# Side-chain preferences of a nanobody modelled against a DUF4138 domain

The target, a DUF4138 domain-containing protein from Bacteroidota, had this sequence: MKNLLLVLCLGIAWSGFTTSQAVSFTLRNESLVAIPLEIPGVMKPNLSPMSNSGVSLEVGQKIFFRHQSKKYLLLEVSKNLEGEKILVNQLIKARKKELGL

The starting design, a 124-residue nanobody, had this one: QVQLQESGGGLVQAGGSLRLSCTVSGRTGAIAVLGWFRQAAGKGREFVAAMLLLLGITYHTDSVKGRFTISKDSAKNTMYLQMNSLKPEDTAVYYCAHRRRITGVRRPSGYTNWGQGTQVTVSS

Structure prediction before any mutation:
């Protein structure tokens, strides 16, 4: 009974590629300090001050930031990000406040 | 174009509870805030609560903290305001509203789309 639901994904949907949902959007740093980020399995960008950085990531991919050497989840990529400009410094501030950092 | 429709208002005795709903249609955008404001007779619109949709982070004005809870059901495109321990001073028309910027969530002037409002009346 274990794992039967996971094994049956082999069917006709396998006709050439995975159903990855690539999402293209912009990471913007509107602060005067560089912002290091980590995107596991992809890259560790260091967003320059006052910069825009275009990315193309898959739905479900996670973006992390660091605070005092620890990694924290910033956001998970979703279809709603397509074509958006994400103000990373503002989102980090909002996430820190939520987490009590 | 984002359209918003409130429901769930009514008459309730002090100490009672109501749950307001805000049904959202159209594209809100990934960087969006849904907020609740209220307007008592003869007063301006005042901030009640808001949610930053991308991160699920919530905000409340001090006078409702611990009594009101904002939440959402993404499958139904609906935001809720659960109002407990209601007081007569909570009597107002309640509006849900939408904005695309995450700064200044407490200010009504930054919200570009508004519902028609739902009346909440709390009797003593």
């Amino acid at each position: 009974m274990k794992n039967l639901l996971l094994v049956l994904c082999l069917g006709i949907a396998w006709s050439g590629f995975t159903t990855s949902q690539a999402v293209s959007f912009t990471l913007r740093n509107e602060s005067l300090v560089a912002i290091p980020l980590e995107i596991p399995g992809v890259m560790k960008p260091n967003l320059s001050p006052m910069s825009n950085s275009g990315v193309s990531l898959e739905v479900g991919q996670k973006i992390f930031f660091r605070h005092q050497s620890k990694k924290y989840l910033l956001l998970e990529v979703s279809k709603n990000l397509e074509g958006e400009k994400i103000l990373v410094n503002q989102l980090i501030k909002a996430r820190k406040k939520e987490l009590g950092l | 174009q984002v359209q918003l429709q409130e429901s769930g208002g009514g008459l309730v005795q002090a100490g009672g509870s109501l749950r307001l709903s805000c049904t959202v249609s159209g594209r809100t955008g990934a960087i969006a805030v849904l907020g609740w404001f209220r307007q008592a007779a003869g007063k301006g619109r005042e901030f009640v609560a808001a949610m930053l949709l991308l991160l699920g982070i919530t905000y409340h004005t001090d006078s409702v903290k611990g009594r009101f809870t904002i939440s959402k059901d993404s499958a139904k495109n609906t935001m809720y305001l659960q109002m407990n321990s209601l007081k007569p001073e909570d009597t107002a028309v309640y509006y849900c509203a939408h904005r695309r910027r995450i700064t200044g969530v407490r200010r009504p002037s930054g919200y570009t789309n508004w519902g028609q409002g739902t009346q909440v009346t709390v009797s003593s």

The site lay mainly along the target's strand from Lys85 to Leu87 and the helical surface from Gln90 to Glu98, bordered by Leu75, Asn80, Leu81, Glu84 and Glu30. Residues are numbered sequentially along each chain, not by an antibody scheme. Every structure and outcome below reflects a computational prediction, and none was measured in a laboratory. In each round a script edited the parent, meaning the best design so far, and the variant was compared with it.

## CDR1 and the surface around target Leu91

The predicted affinity conferred by Ile31→Leu/Leu54→Ala in the first round trailed that of the parent. Ile31 in CDR1 had rested against target Ile86 and Leu91, and Leu54 in CDR2 against target Leu81 and Leu91. The variant could not be placed reliably. Both edits altered the cover over target Leu91, one by moving a branch and the other by shortening a side chain, so either could have been responsible.

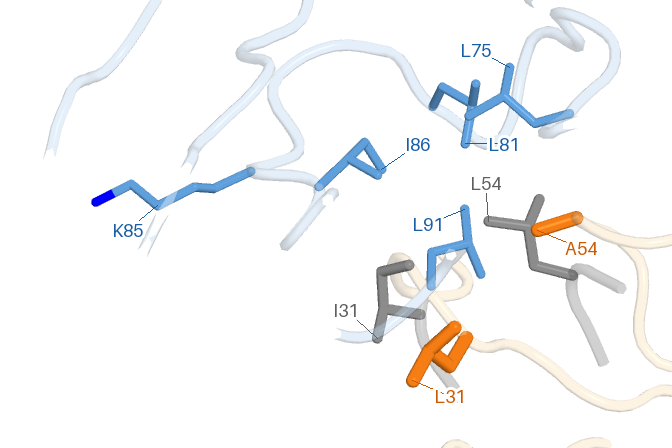
Ile31→Leu/Leu54→Ala near target Leu81, Ile86 and Leu91, with old side chains in gray, new ones in orange and target residues in blue. The close-ups each come from a single predicted structure, whose polar contacts are dashed; the text goes by what most predictions agree on, which may be fewer bonds.

Once Leu54→Tyr/Ile102→Glu was introduced, the modelled interaction weakened greatly. Ile102 in CDR3 had lain against target Gln90 and Leu91, sharing the latter with Leu54. No trustworthy pose emerged. A bulky ring and a carboxylate might each have suited this aliphatic surface poorly, but their effects could not be separated.

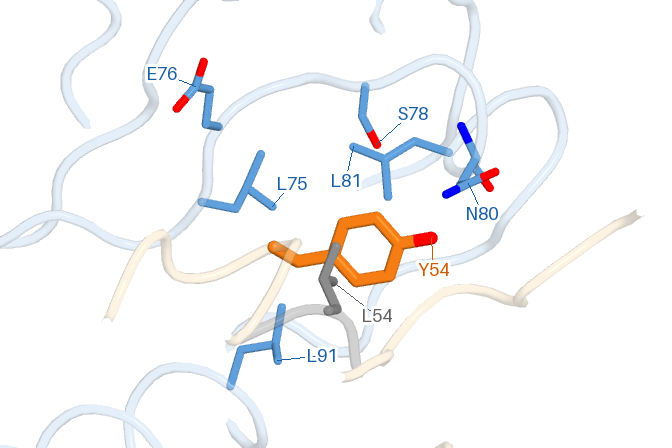
Leu54→Tyr with target Leu75, Asn80, Leu81 and Leu91.

The Ala30→Lys variant was predicted to bind the target less well. The small CDR1 alanine had fitted against target Asn80, Leu81 and Glu84, whereas the lysine variant had no dependable placement. Although a lysine could in principle pair with the glutamate, its length may have been hard to accommodate.

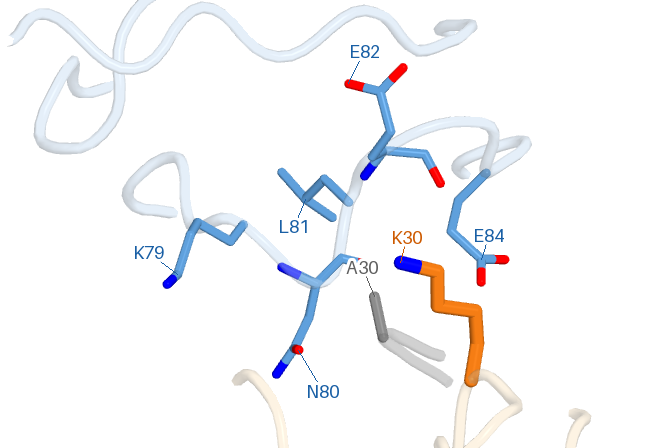
Ala30→Lys, overlaid on the parent's pose, with target Asn80, Leu81 and Glu84.

The effect of Gly29→Asn/Ile57→Asn was to reduce computed target engagement. Gly29 in CDR1 had only grazed target Glu84, while Ile57 in CDR2 had leaned on target Ala94 and Glu98. The variant's position was uncertain. Losing either the glycine's backbone freedom or the isoleucine's nonpolar surface could have explained the decline.

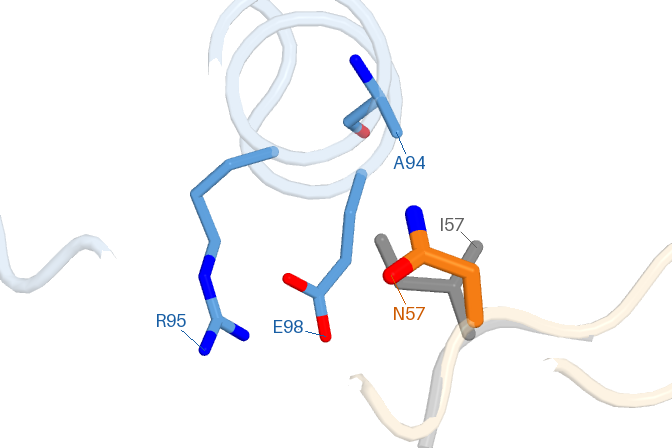
Ile57→Asn, superimposed on the parent's pose, with target Ala94, Arg95 and Glu98.

Introduced into the binder, Ile31→Asn gave a greatly improved predicted affinity. The isoleucine had offered only nonpolar contact with target Ile86 and Leu91. The asparagine hydrogen-bonded to the backbone of target Lys85 and Leu87 and also lay against Leu87. Its amide can both donate and accept hydrogen bonds, which suits an exposed strand edge, and this apparently outweighed the loss of contact between binder Ala30 and target Leu81. The variant became the parent.

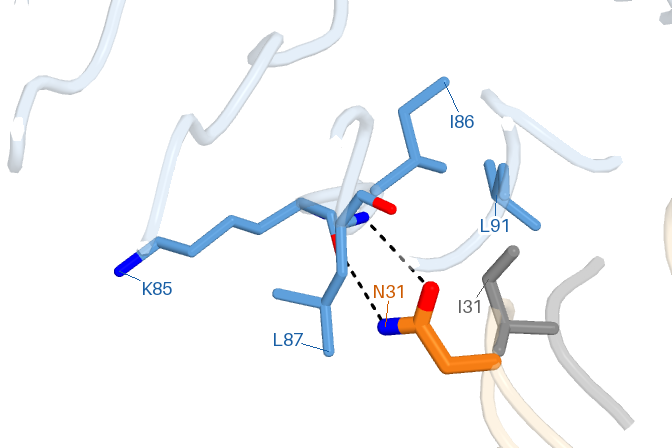
Ile31→Asn with target Lys85, Ile86, Leu87 and Leu91.

## CDR2 and CDR3 along the target helix

The modelled affinity conferred by Ile57→Pro/Arg101→Tyr fell far below the parent's. Ile57 had met target Ala94 and Glu98, and Arg101 in CDR3 had formed a salt bridge with target Glu30 while touching Leu87. The variant yielded no credible pose. Proline restricts the backbone and tyrosine cannot replace a positive charge, so both edits were plausible causes.

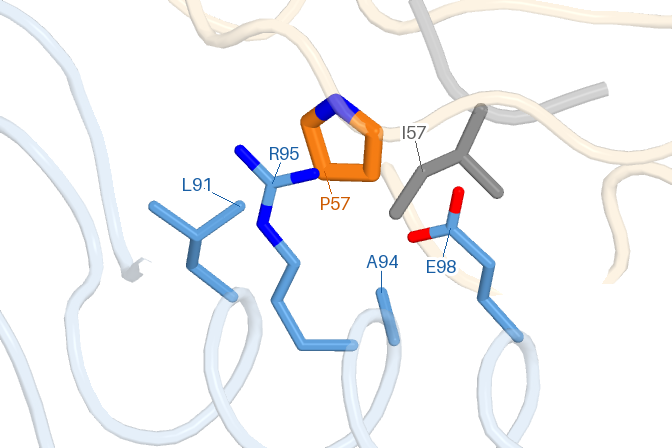
Ile57→Pro with target Leu91, Ala94, Arg95 and Glu98.

With Ile102→Leu/Thr103→Asp in place, the predicted interaction strengthened. Leu102 kept the isoleucine's packing against target Gln90 and Leu91 and added a backbone hydrogen bond to Gln90. Asp103 hydrogen-bonded to the same glutamine, which the threonine had simply rested against. Engaging this polar residue more specifically probably helped, although neither edit was tested alone. Both were carried forward with Asn31 in the new parent.

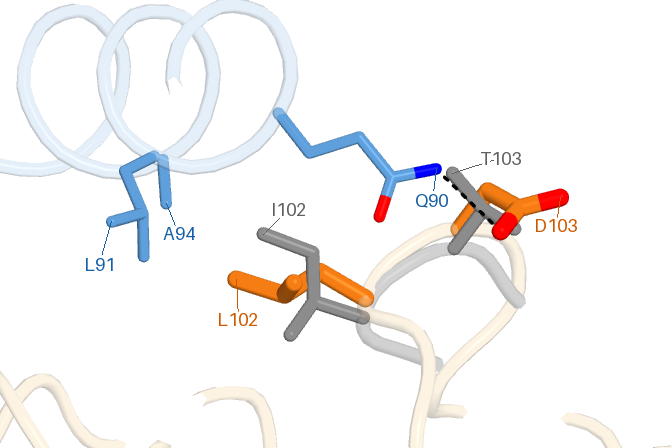
Ile102→Leu/Thr103→Asp with target Gln90, Leu91 and Ala94.

The Ile57→Gly/Arg101→Val variant was expected to bind much more weakly. Ile57 had covered target Ala94, Arg95 and Glu98, but glycine only brushed the last two. Val101 gave up the salt bridge to target Glu30 for a marginal contact with Gln90. Binder Leu55 and Gly56 gained backbone hydrogen bonds to target Arg95, yet binder Leu52 lost target Leu91, and binder Leu54 lost both Leu81 and Leu91. The new bonds evidently did not compensate for the combined losses.

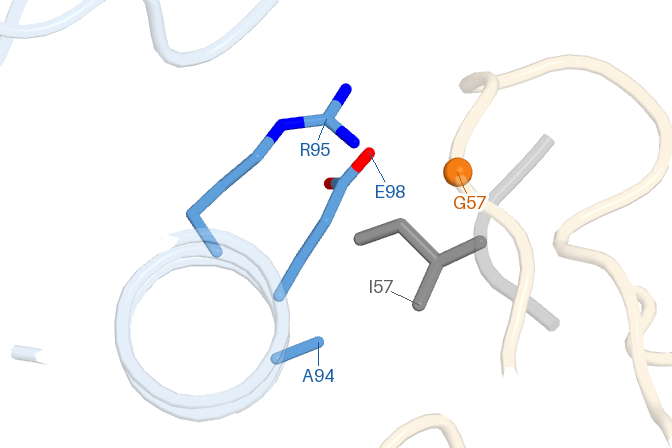
Ile57→Gly with target Ala94, Arg95 and Glu98.

## Loop positions at the margin of the interface

For Arg106→Asp/Gly110→Ser, both in CDR3, predicted engagement was lower than for the parent. Arg106 had sat near the similarly charged target Lys97, so reversing its charge might have seemed helpful. Asp106, however, found no lasting partner, and position 110 had none before or after. The hydrogen bond from binder Asp103 to target Gln90 disappeared, suggesting an indirect disturbance of the loop.

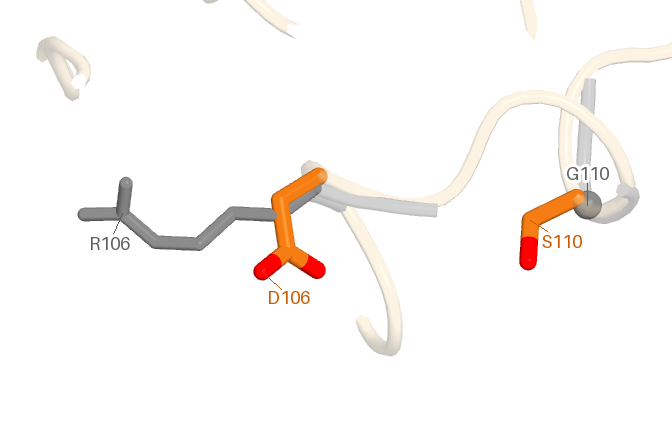
Arg106→Asp/Gly110→Ser, with no target residue near enough to be drawn.

Placed in the binder, Leu34→Met/Thr112→Asp compromised the computed affinity. Neither position, in CDR1 and CDR3 respectively, consistently touched the target in either design. Nevertheless, binder Leu52 left target Leu91, Asp103 lost its bond to target Gln90, and Arg106 no longer lay near target Lys97. One or both edits may have changed how the loops were supported.

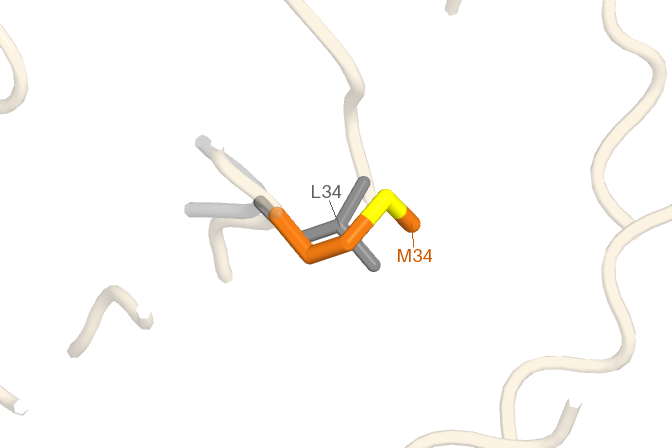
Leu34→Met, with no target residue within drawing range.

The affinity predicted for Arg106→Asp/Ser109→Glu fell short of the parent's. Asp106 again formed no stable contact in place of the arginine's approach to target Lys97, and CDR3 position 109 stayed clear of the target. Binder Arg101 gained contact with target Leu87. These contacts did not explain the decline.

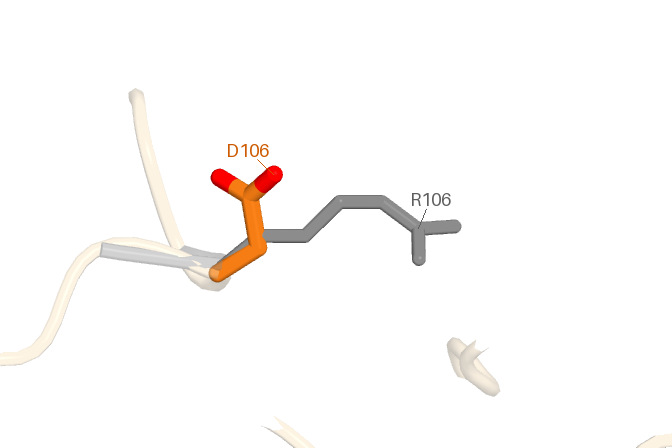
Arg106→Asp, with no target residue close enough to appear.

## The CDR2 leucines and neighbouring loops

Once Leu54→Phe was introduced, the modelled interaction became far weaker. The leucine had spanned target Leu81 and Leu91, whereas the ring lay against target Leu75, Asn80 and Leu81. Binder Leu52 also lost its contact with target Leu91. This single edit suggested that covering Leu91 with a well-fitted side chain mattered more than added bulk, consistent with the earlier alanine and tyrosine variants.

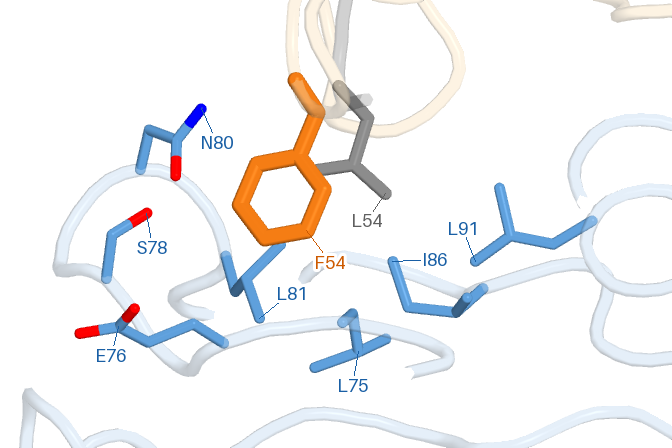
Leu54→Phe with target Leu75, Asn80, Leu81 and Leu91.

The Ala32→Asn variant was predicted to bind far more poorly. Neither residue at this CDR1 position made steady contact with the target, and the only change noted was that binder Leu54 reached target Ile86. The contacts left so large an effect unexplained, though a larger, polar neighbour might have strained the loop carrying Asn31.

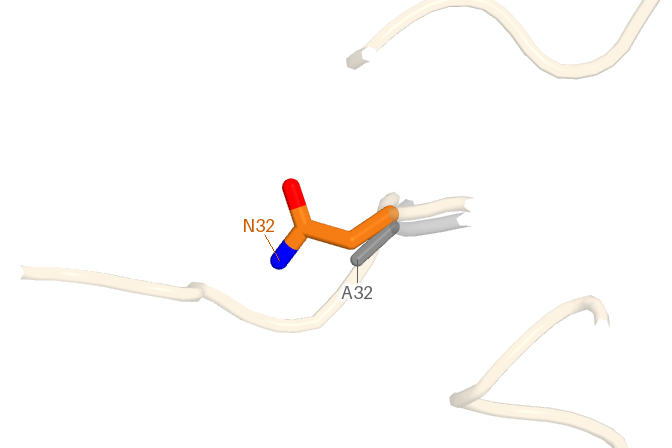
Ala32→Asn, with no target residue near enough to show.

The effect of Leu55→Ile on computed engagement was a reduction. Both isomers at this CDR2 position contacted target Leu75, Leu91 and Arg95, but their neighbours shifted. Binder Leu52 lost target Leu91, and binder Leu54 exchanged target Leu81 for Ile86. Branching closer to the backbone probably disturbed the fit of the surrounding leucines.

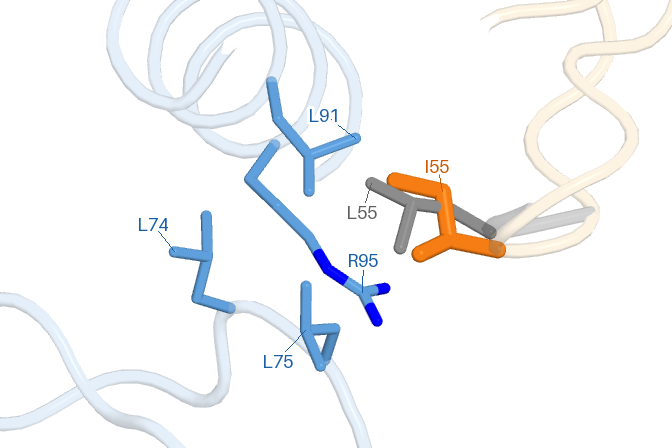
Leu55→Ile with target Leu74, Leu75, Leu91 and Arg95.

## Positions in CDR3 and CDR1

Introduced alone, Ser109→Glu left the predicted affinity about the same, and the parent was retained. Neither serine nor glutamate held a contact with the target. This tolerance pointed to Arg106→Asp as the likelier cause of the decline when the two were combined, despite the arginine's proximity to a like charge.

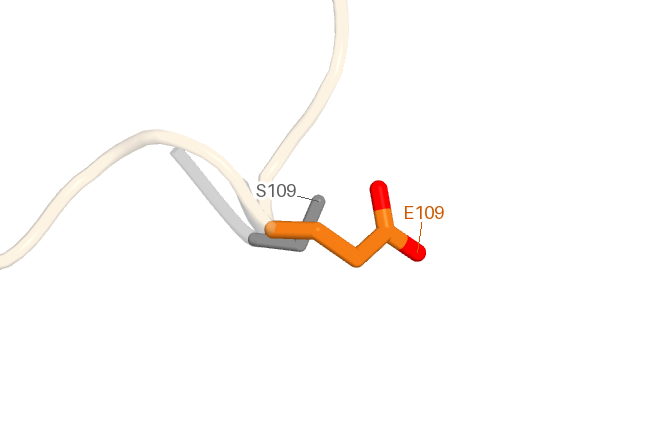
Ser109→Glu, with no target residue in drawing range.

The modelled affinity conferred by Asn31→Lys lay far below the parent's. The asparagine had hydrogen-bonded to the backbone of target Lys85 and Leu87 while nestling against Ile86 and Leu87. No reliable pose was found with lysine, which is longer and whose side chain can donate hydrogen bonds but not accept them. Together with the comparison to isoleucine, this suggested a preference for a compact amide.

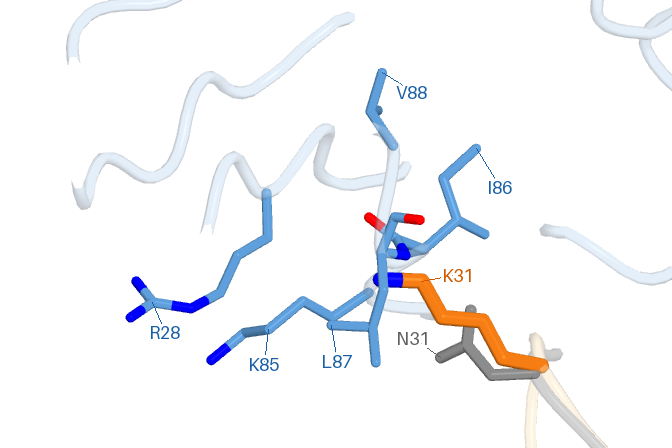
Asn31→Lys, overlaid on the parent's pose, with target Lys85, Ile86 and Leu87.

## What the target favored

The best design overall carried Ile31→Asn/Ile102→Leu/Thr103→Asp. Its interface was modelled with confidence, and it was predicted to bind far better than the starting design. Its sequence was: QVQLQESGGGLVQAGGSLRLSCTVSGRTGANAVLGWFRQAAGKGREFVAAMLLLLGITYHTDSVKGRFTISKDSAKNTMYLQMNSLKPEDTAVYYCAHRRRLDGVRRPSGYTNWGQGTQVTVSS

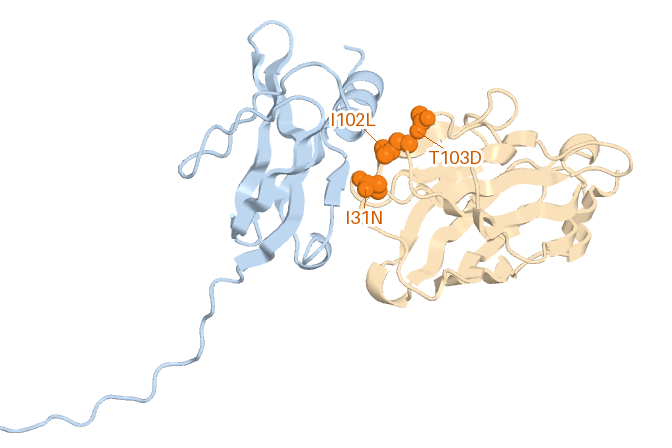
The whole final complex, with the target in pale blue, the binder in pale orange and side chains differing from the start as orange spheres.

The predictions favored a nonpolar centre flanked by specific polar contacts. Binder leucines 52, 54, 55 and 102 converged on target Leu91, while Ile57 covered target Ala94, Arg95 and Glu98. On one flank, the short amide of Asn31 engaged the backbone of target Lys85 and Leu87, the clearest gain from a single edit. On another, Leu102 and Asp103 together supplied hydrogen bonds to target Gln90. Binder Arg27 and Arg101 paired with target Glu84 and Glu30 respectively, although their separate contributions were not established.

The predictions disfavored lysine at binder positions 30 and 31, asparagine at 32, an aromatic ring at 54 and isoleucine at 55. Variants that replaced Ile57, Arg101 or Arg106 also fared worse, though always with a second edit present. Lack of target contact did not make a position safe to change, and only position 109 was shown to tolerate an edit without effect. Overall, the models favored preserving the fitted leucine cluster and its supporting loops while matching short polar side chains to the target's exposed backbone and Gln90.